# Substitutions at a basic helical surface: an antibody Fv against a helix-turn-helix regulator

The target is a helix-turn-helix transcriptional regulator from Eggerthellaceae, possibly one domain of a longer protein. The site is a chemical patchwork: arginines and lysines crowd a mostly helical surface, with a few acids and a greasy strip between them. A binder has to answer the positive charge without burying charge against the strip.

Target sequence: MNGDFKIGLGTAIRMRRAKANLKKEQFALMVGINRLTLRKIESGTANPQLDVLLKIANGLDVPISTLFFEGEALAREFAEKRPFA

Starting antibody, heavy and light variable domains: VH: EVQLVESGGGLVQPGGSLRLSCAASGFDIRYSRIDWVRQAPGKGLEWVADVLEVSELVIYNQRFKGRFTLSVDRSKNTLYLQMNSLRAEDTAVYYCARADVASFGFDYWGQGTLVTVSS VL: DIQMTQSPSSLSASVGDRVTITCKASQDTDDDLAWYQQKPGKAPKLLIYSASSLQTGVPSRFSGSGSGTDFTLTISSLQPEDFATYYCQQSVDFPYTFGQGTKVEIK

Predicted complex (target, then binder):
Amino acid sequence: MNGDFKIGLGTAIRMRRAKANLKKEQFALMVGINRLTLRKIESGTANPQLDVLLKIANGLDVPISTLFFEGEALAREFAEKRPFA
Amino acid sequence: EVQLVESGGGLVQPGGSLRLSCAASGFDIRYSRIDWVRQAPGKGLEWVADVLEVSELVIYNQRFKGRFTLSVDRSKNTLYLQMNSLRAEDTAVYYCARADVASFGFDYWGQGTLVTVSS
Amino acid sequence: DIQMTQSPSSLSASVGDRVTITCKASQDTDDDLAWYQQKPGKAPKLLIYSASSLQTGVPSRFSGSGSGTDFTLTISSLQPEDFATYYCQQSVDFPYTFGQGTKVEIK
Repeated sequence: MNGDFKIGLGTAIRMRRAKANLKKEQFALMVGINRLTLRKIESGTANPQLDVLLKIANGLDVPISTLFFEGEALAREFAEKRPFA
Repeated sequence: EVQLVESGGGLVQPGGSLRLSCAASGFDIRYSRIDWVRQAPGKGLEWVADVLEVSELVIYNQRFKGRFTLSVDRSKNTLYLQMNSLRAEDTAVYYCARADVASFGFDYWGQGTLVTVSS
Repeated sequence: DIQMTQSPSSLSASVGDRVTITCKASQDTDDDLAWYQQKPGKAPKLLIYSASSLQTGVPSRFSGSGSGTDFTLTISSLQPEDFATYYCQQSVDFPYTFGQGTKVEIK
């Protein structure tokens, strides 16, 4: 998987957080990371360790496999939109 | 090319129901984020709902309190907005739009369909 | 909910003028802020995403700036086709919300 997966995963996290009605600052505190770190994860510009992703999945009350499935699906859509010269 | 076409708008009495359609072409609706956004005549824009169908992830603006429901017909590549218990304030042009995966900006919009709720 | 407030509500300007529209958020939105242009009878068109990034196909006279709670859309040299209503929209937190709009009229 490539940088497209990090973008898809970040979007999945952001959507699941929205579904749970958790504000970005509130959620960051809940899972024990700072707001900037959460911002970078959600935008796909971070390379978080597995322990951080597990905290996020637990905070969202979803299996990590759900986030990865959604991340892969969204990454596919993102890659298909990219122009190819 | 990416296209979104809304249909199903019309005149309905208060308390009635109406189902709007958003037919998508040029992409697979299952793997995309599709939103409904509405605009009352002469007014601003209001976000209604977002769906990522493949995971059944649907997010509603709670202002509509369960009166609106999204569903997808995968075989027709079409998203539906079922609107129940309609009120005069639901009178609006209803747009479907695709949300960009990375930026969350709505980069493709349909032409809109008018719903009029009138006694 | 995050309230988005635009200023001014309307303005009139001449072709060639520099036009500035502001958008204030009631809470920190990072840079998850988009600008849309809407002409009468048409769907909105995305101009700016992520506060300052220009959408493909949008003229370079449009630019966006700001972060957090204060954002600005600038049209560096107003053209006759820029008569429209402009909306800002935040996507940082649910529900996603739009500003009330700014109508730009050409003198």

Both the complexes and the verdicts on binding here are computed from models, not measured. Numbering runs sequentially along each chain; H: and L: mark the binder's chains, and unprefixed residues belong to the target. The heavy chain covers M15, L74 and F78, while acids in the light chain face R17, K24, R35 and R39. Each candidate is compared with the working design, which is replaced only by a candidate predicted to be better.

## H:V101L with L:D93E

H:V101, in CDR-H3, lies against T11, L74, E77 and F78, and its backbone hydrogen-bonds to T11. L:D93, in CDR-L3, forms a salt bridge with R17. Predicted affinity for the V101L/D93E variant stays about the same, so the working design is kept. The leucine holds L74 and F78 but loses T11, while the glutamate pairs with K23 instead of R17. Exchanging one acid-base pair for another may be why little changes.

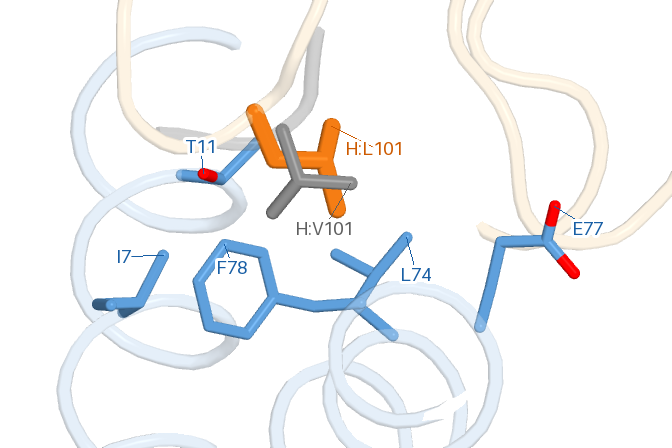
H:V101L beside target residues T11, L74, E77 and F78, with the old side chain gray, the new one orange and the target blue. The close-ups each come from a single predicted structure, whose polar contacts are dashed; a bond that most other predictions lack is treated as absent in the text.

## L:S91I with L:D93N

L:S91, in CDR-L3, hydrogen-bonds to R14 through both backbone and side chain; L:D93 is the partner of R17. With S91I and D93N, the binder appears to bind the target less tightly, and neither is carried forward. I91 keeps only the backbone bond, and N93 makes a hydrogen bond to R17 where there was a salt bridge. Asparagine has no charge to offer an arginine, a likely part of the cost.

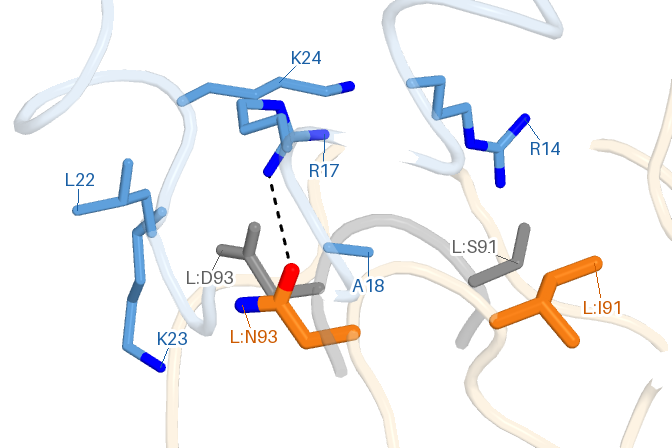
L:S91I and L:D93N with target residues R14, R17, K23 and K24.

## H:D100Y with H:F104L

Both sit in CDR-H3: H:D100 forms a salt bridge with K81, and H:F104 rests on T11 and R14. On this prediction, D100Y plus F104L would make binding weaker, and the working design stands. Y100 turns to F78, also hydrogen-bonding to its backbone, while L104 finds no steady contact. Losing the negative charge opposite K81 probably hurts, though the smaller side chain at 104 may contribute.

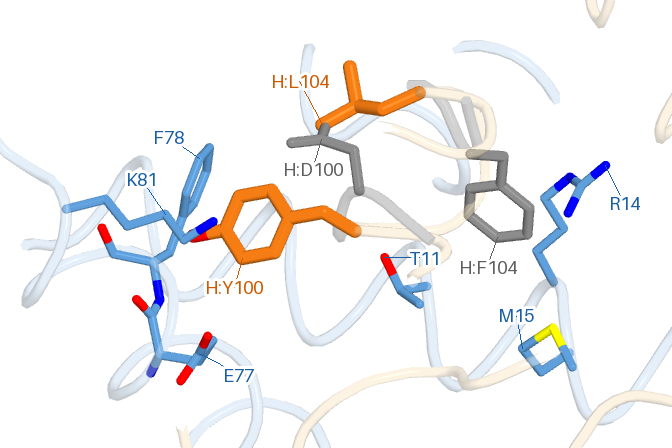
H:D100Y and H:F104L with target residues T11, R14, F78 and K81.

## H:V101L and H:G105S with L:V92N and L:F94H

H:V101 is as before, and H:G105, also in CDR-H3, touches nothing steadily. In CDR-L3, L:V92 lies along K24 with a backbone hydrogen bond to R17, and L:F94 covers A18 with a backbone bond to K23. V101L/G105S/V92N/F94H — predicted call: better. All four enter the working design. L101 keeps its backbone bond to T11 and its hold on L74 and F78; S105 still touches nothing; N92 only grazes R14 and K24; H94 stays on A18. These contacts don't account for the gain, nor do they show which substitution earns it.

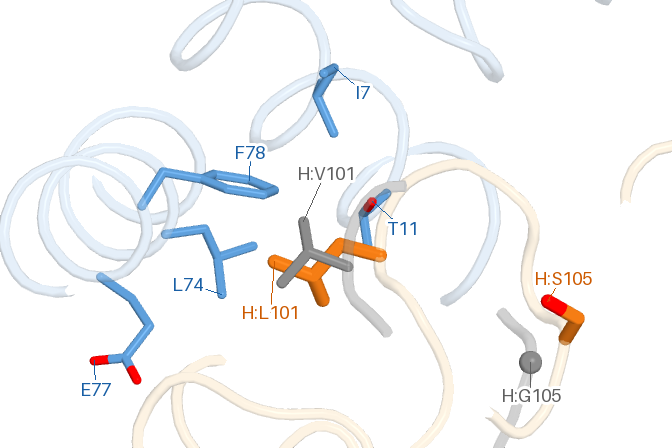
H:V101L and H:G105S with target residues T11, L74, E77 and F78.

## H:L57V with L:Y96F

H:L57, in CDR-H2, spans M15, R16 and K19; L:Y96, in CDR-L3, has no steady contact. Predicted affinity for the L57V/Y96F variant goes up, and both substitutions are carried forward. V57 keeps M15 and K19, F96 still touches nothing, and the backbone of H:S55 gains a hydrogen bond to R16. The smaller valine may make room for that bond, but the two changes are not separated.

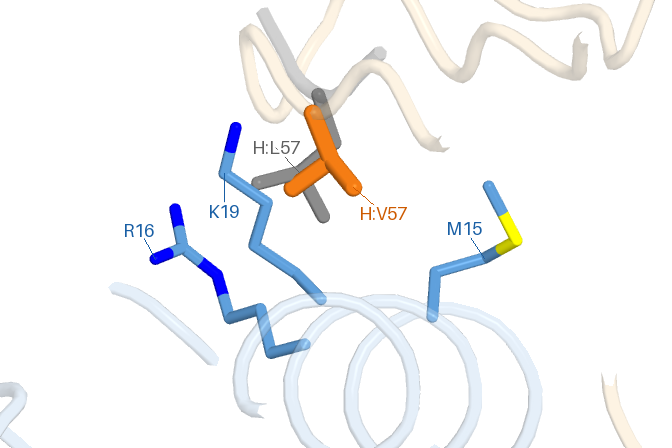
H:L57V with target residues M15, R16 and K19.

## H:Y31F and H:S32E with L:D30A and L:D93N

In CDR-H1, H:Y31 rests on A73 and E77, and H:S32 now hydrogen-bonds to K81. L:D30, in CDR-L1, forms salt bridges with R35 and R39, and L:D93 lies against K23. With these four substitutions, the binder appears to bind the target less tightly, so none is kept. F31 retains its contacts and E32 gains a salt bridge with K81, but A30 keeps only a nonpolar touch on R39, and N93 has just weak contacts. Removing two acids from a basic surface may outweigh adding one.

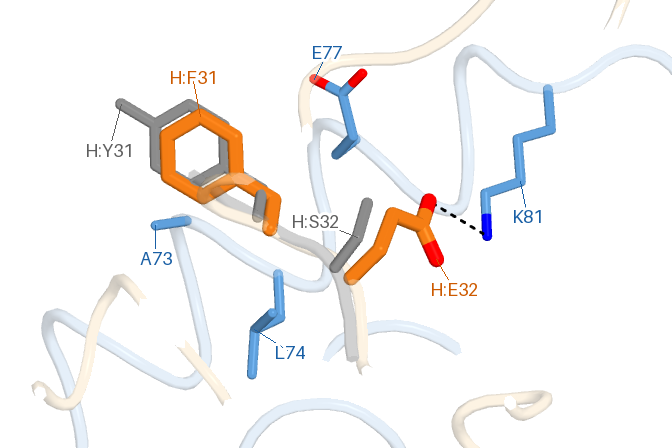
H:Y31F and H:S32E with target residues A73, E77 and K81.

## H:S32G with H:L52I

H:S32 hydrogen-bonds to K81, and H:L52, in CDR-H2, nestles against M15 and L74. On this prediction, S32G plus L52I would make binding weaker; the working design is unchanged. G32 reaches nothing, and I52 keeps M15 but gives up L74. The lost apolar contact is a plausible cost, though the pair is tested only together.

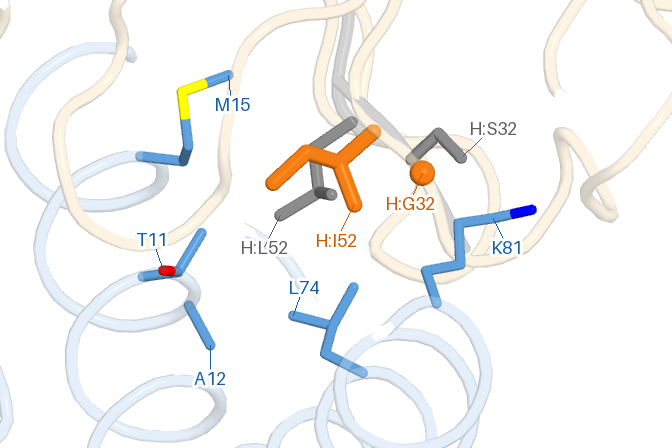
H:S32G and H:L52I with target residues M15, L74 and K81.

## H:F27T with L:D30E

H:F27, in CDR-H1, sits against K81, and L:D30 bridges R35 and R39. F27T/D30E — predicted call: about no difference. Neither is adopted. T27 only brushes E77 and K81, while E30 keeps both arginines and adds a salt bridge with K24. Preserving the negative charge at L:30 probably helps hold binding level.

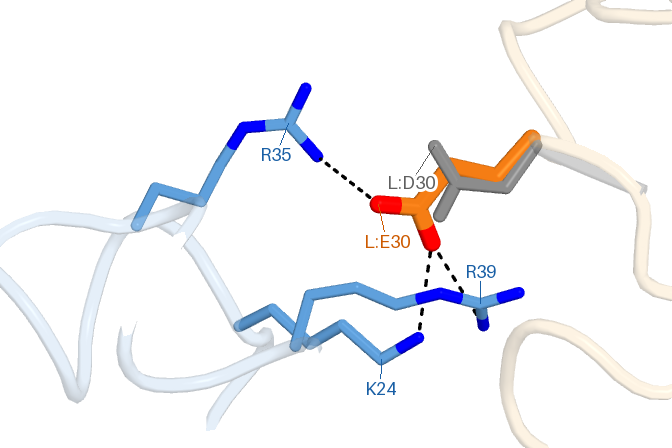
L:D30E with target residues K24, R35 and R39.

## H:S32A with L:S91V, L:N92Y and L:D93S

H:S32 still bonds to K81. L:S91 and L:N92 make backbone hydrogen bonds to R14 and K24, and L:D93 lies on K23. Predicted affinity for this four-substitution variant stays about the same, and the working design remains. A32 touches nothing, V91 keeps its backbone bond, and S93 has only a faint contact with K23. Y92 lies on K24 and hydrogen-bonds to E25 and R35, which may offset the losses.

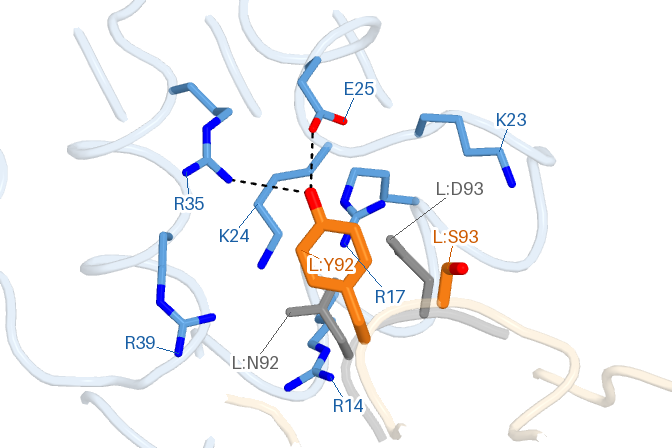
L:N92Y and L:D93S with target residues R17, K23, K24, E25 and R35.

## H:S55L and H:I59Y with L:S91P and L:D93A

In CDR-H2, H:S55 hydrogen-bonds to E70 and, through its backbone, to R16, while H:I59 fills in against M15, A18 and K19. L:S91 and L:D93 keep the roles just described. With all four replaced, the binder appears to bind the target much less tightly, and the candidate is dropped. The model no longer places the binder reliably, so there are no new contacts to interpret. Leucine cannot replace the serine side chain's hydrogen bond to E70, one possible factor among four.

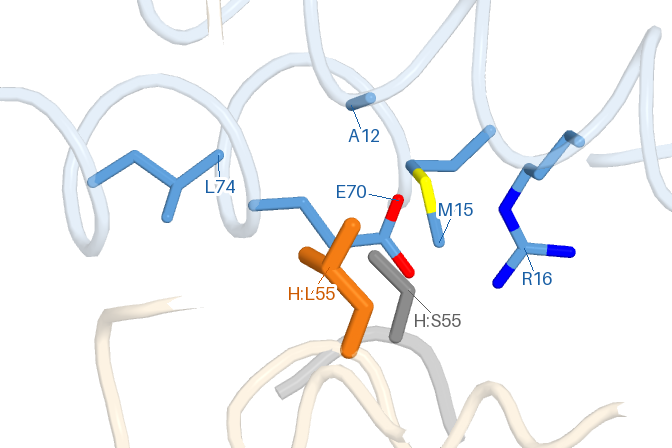
H:S55L with target residues M15, R16, E70 and L74.

## H:Y31M, H:D50M and H:I59E with L:D93Y

H:Y31 covers A73 and E77; H:D50, in CDR-H2, touches M15; H:I59 spans M15, A18 and K19; L:D93 meets K23. On this prediction, the combination would make binding weaker, and the working design is retained. M31 loses A73, M50 keeps M15, E59 keeps only K19, and Y93 reaches N21 and K23. A charged glutamate is a poor match for M15 and A18, which may explain part of the loss.

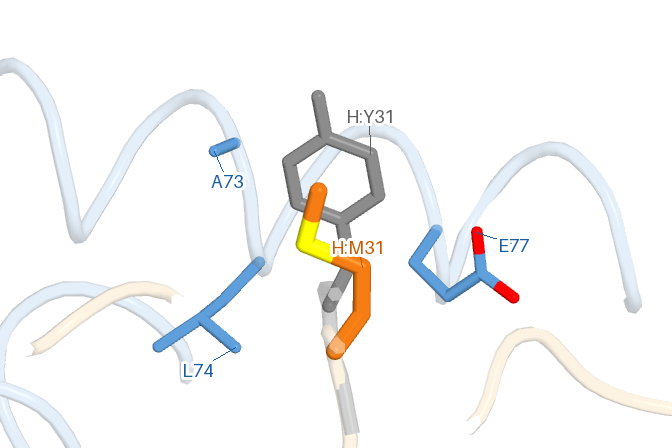
H:Y31M with target residues A73, L74 and E77.

## H:S55K with H:A102V

H:S55 again bonds to R16 and E70, and H:A102, in CDR-H3, sits against I7. S55K/A102V — predicted call: much worse. Neither is kept. Again the binder has no dependable placement, so its contacts cannot be read. Lysine is far bulkier than serine and brings positive charge near R16; either could be to blame, as could the valine.

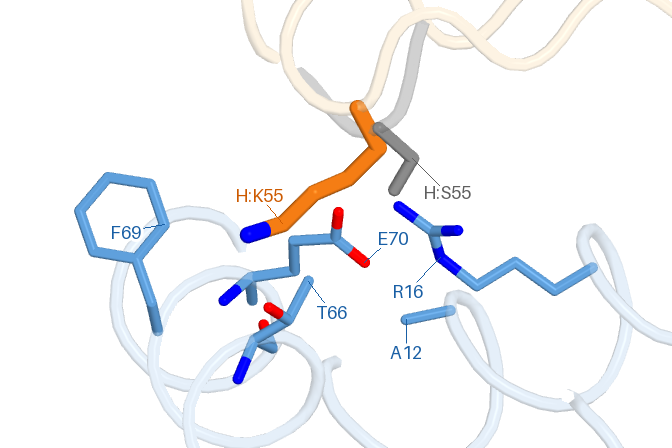
H:S55K, laid onto the earlier design's pose, with target residues R16, F69 and E70.

## H:R33V with L:S91V

H:R33, in CDR-H1, lies against T11 and M15; L:S91 contributes its backbone bond to R14. Predicted affinity for the R33V/S91V variant goes up, and both substitutions join the working design. V33 keeps M15, V91 keeps the backbone bond, and the backbone of H:D28 gains a hydrogen bond to E77. An uncharged, apolar side chain probably suits M15 better than arginine does, but the pair is not separated.

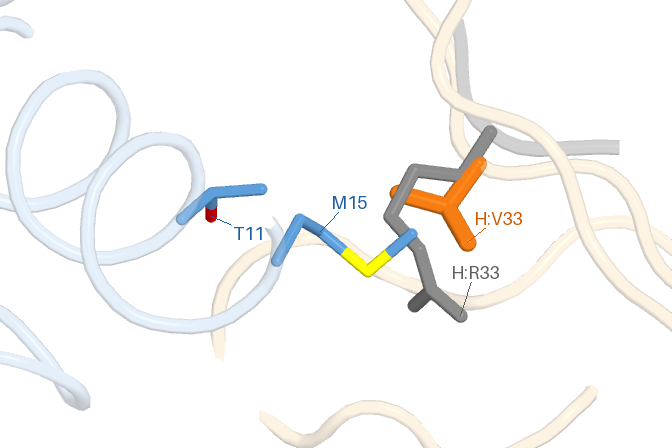
H:R33V with target residues T11 and M15.

## H:I59E with L:D93N

H:I59 covers M15, A18 and K19, and L:D93 now has its salt bridge with R17 again, alongside K23. With I59E and D93N, the binder appears to bind the target less tightly, so the working design holds. E59 loses M15, keeps A18 and hydrogen-bonds to the backbone of K19; N93 hydrogen-bonds to R17 and the backbone of K24. Those new bonds may not repay a charge set against apolar surface.

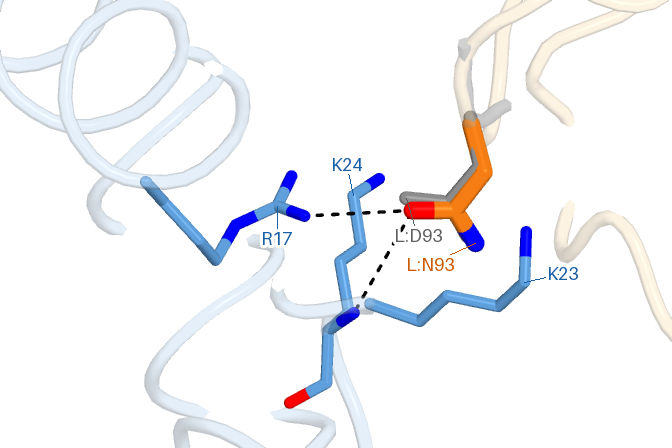
L:D93N with target residues R17, K23 and K24.

## L:D30E with L:H94Y

L:D30 bridges R35 and R39; L:H94 rests on A18, with a backbone bond to K23. On this prediction, D30E plus H94Y would make binding no different, give or take, and neither is adopted. E30 adds K24, but Y94 loses the backbone bond and L:D93 loses its salt bridge with R17. Gains and losses in contact may roughly cancel.

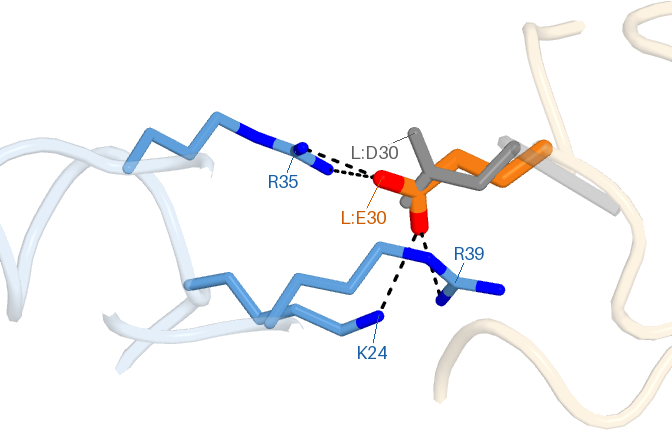
L:D30E with target residues K24, R35 and R39.

## The final design

The best design overall is the one that gained H:R33V and L:S91V, on top of H:L57V, H:V101L, H:G105S, L:V92N, L:F94H and L:Y96F. Its predicted improvement over the starting antibody is large.

Final antibody, heavy and light variable domains: VH: EVQLVESGGGLVQPGGSLRLSCAASGFDIRYSVIDWVRQAPGKGLEWVADVLEVSEVVIYNQRFKGRFTLSVDRSKNTLYLQMNSLRAEDTAVYYCARADLASFSFDYWGQGTLVTVSS VL: DIQMTQSPSSLSASVGDRVTITCKASQDTDDDLAWYQQKPGKAPKLLIYSASSLQTGVPSRFSGSGSGTDFTLTISSLQPEDFATYYCQQVNDHPFTFGQGTKVEIK

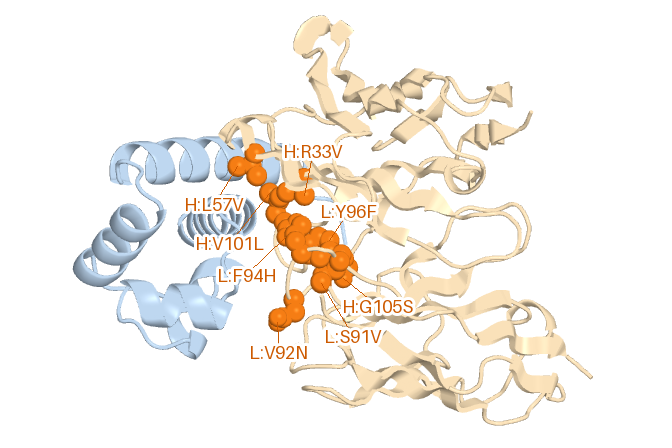
The whole final complex, target pale blue and binder pale orange, with the side chains that differ from the start as orange spheres.

## What this target wants from a binder

The predictions favor an apolar heavy-chain center. Positions H:33, H:52, H:57, H:59 and H:101 meet M15, L74, F78 and neighboring residues, and they suit modest aliphatic side chains. Glutamate at H:59 appears only in weaker candidates, though always with other changes. H:55 is best left as a small serine near E70 and R16, since both larger replacements come with a severe predicted loss, again in company.

The light chain should answer the basic residues with acids. At L:30, aspartate and glutamate look interchangeable opposite R35 and R39, while alanine appears only in a weaker candidate. L:D93 is worth keeping near R17 and K23: every candidate with asparagine there is predicted weaker, although glutamate and serine each appear in a candidate that holds level. H:D100, facing K81, also merits caution. L:91 seems to matter mainly for its backbone bond to R14, and valine is tolerated there.

What to avoid, then, is charge against the apolar strip, bulk at H:55, and the loss of acids that face arginine and lysine.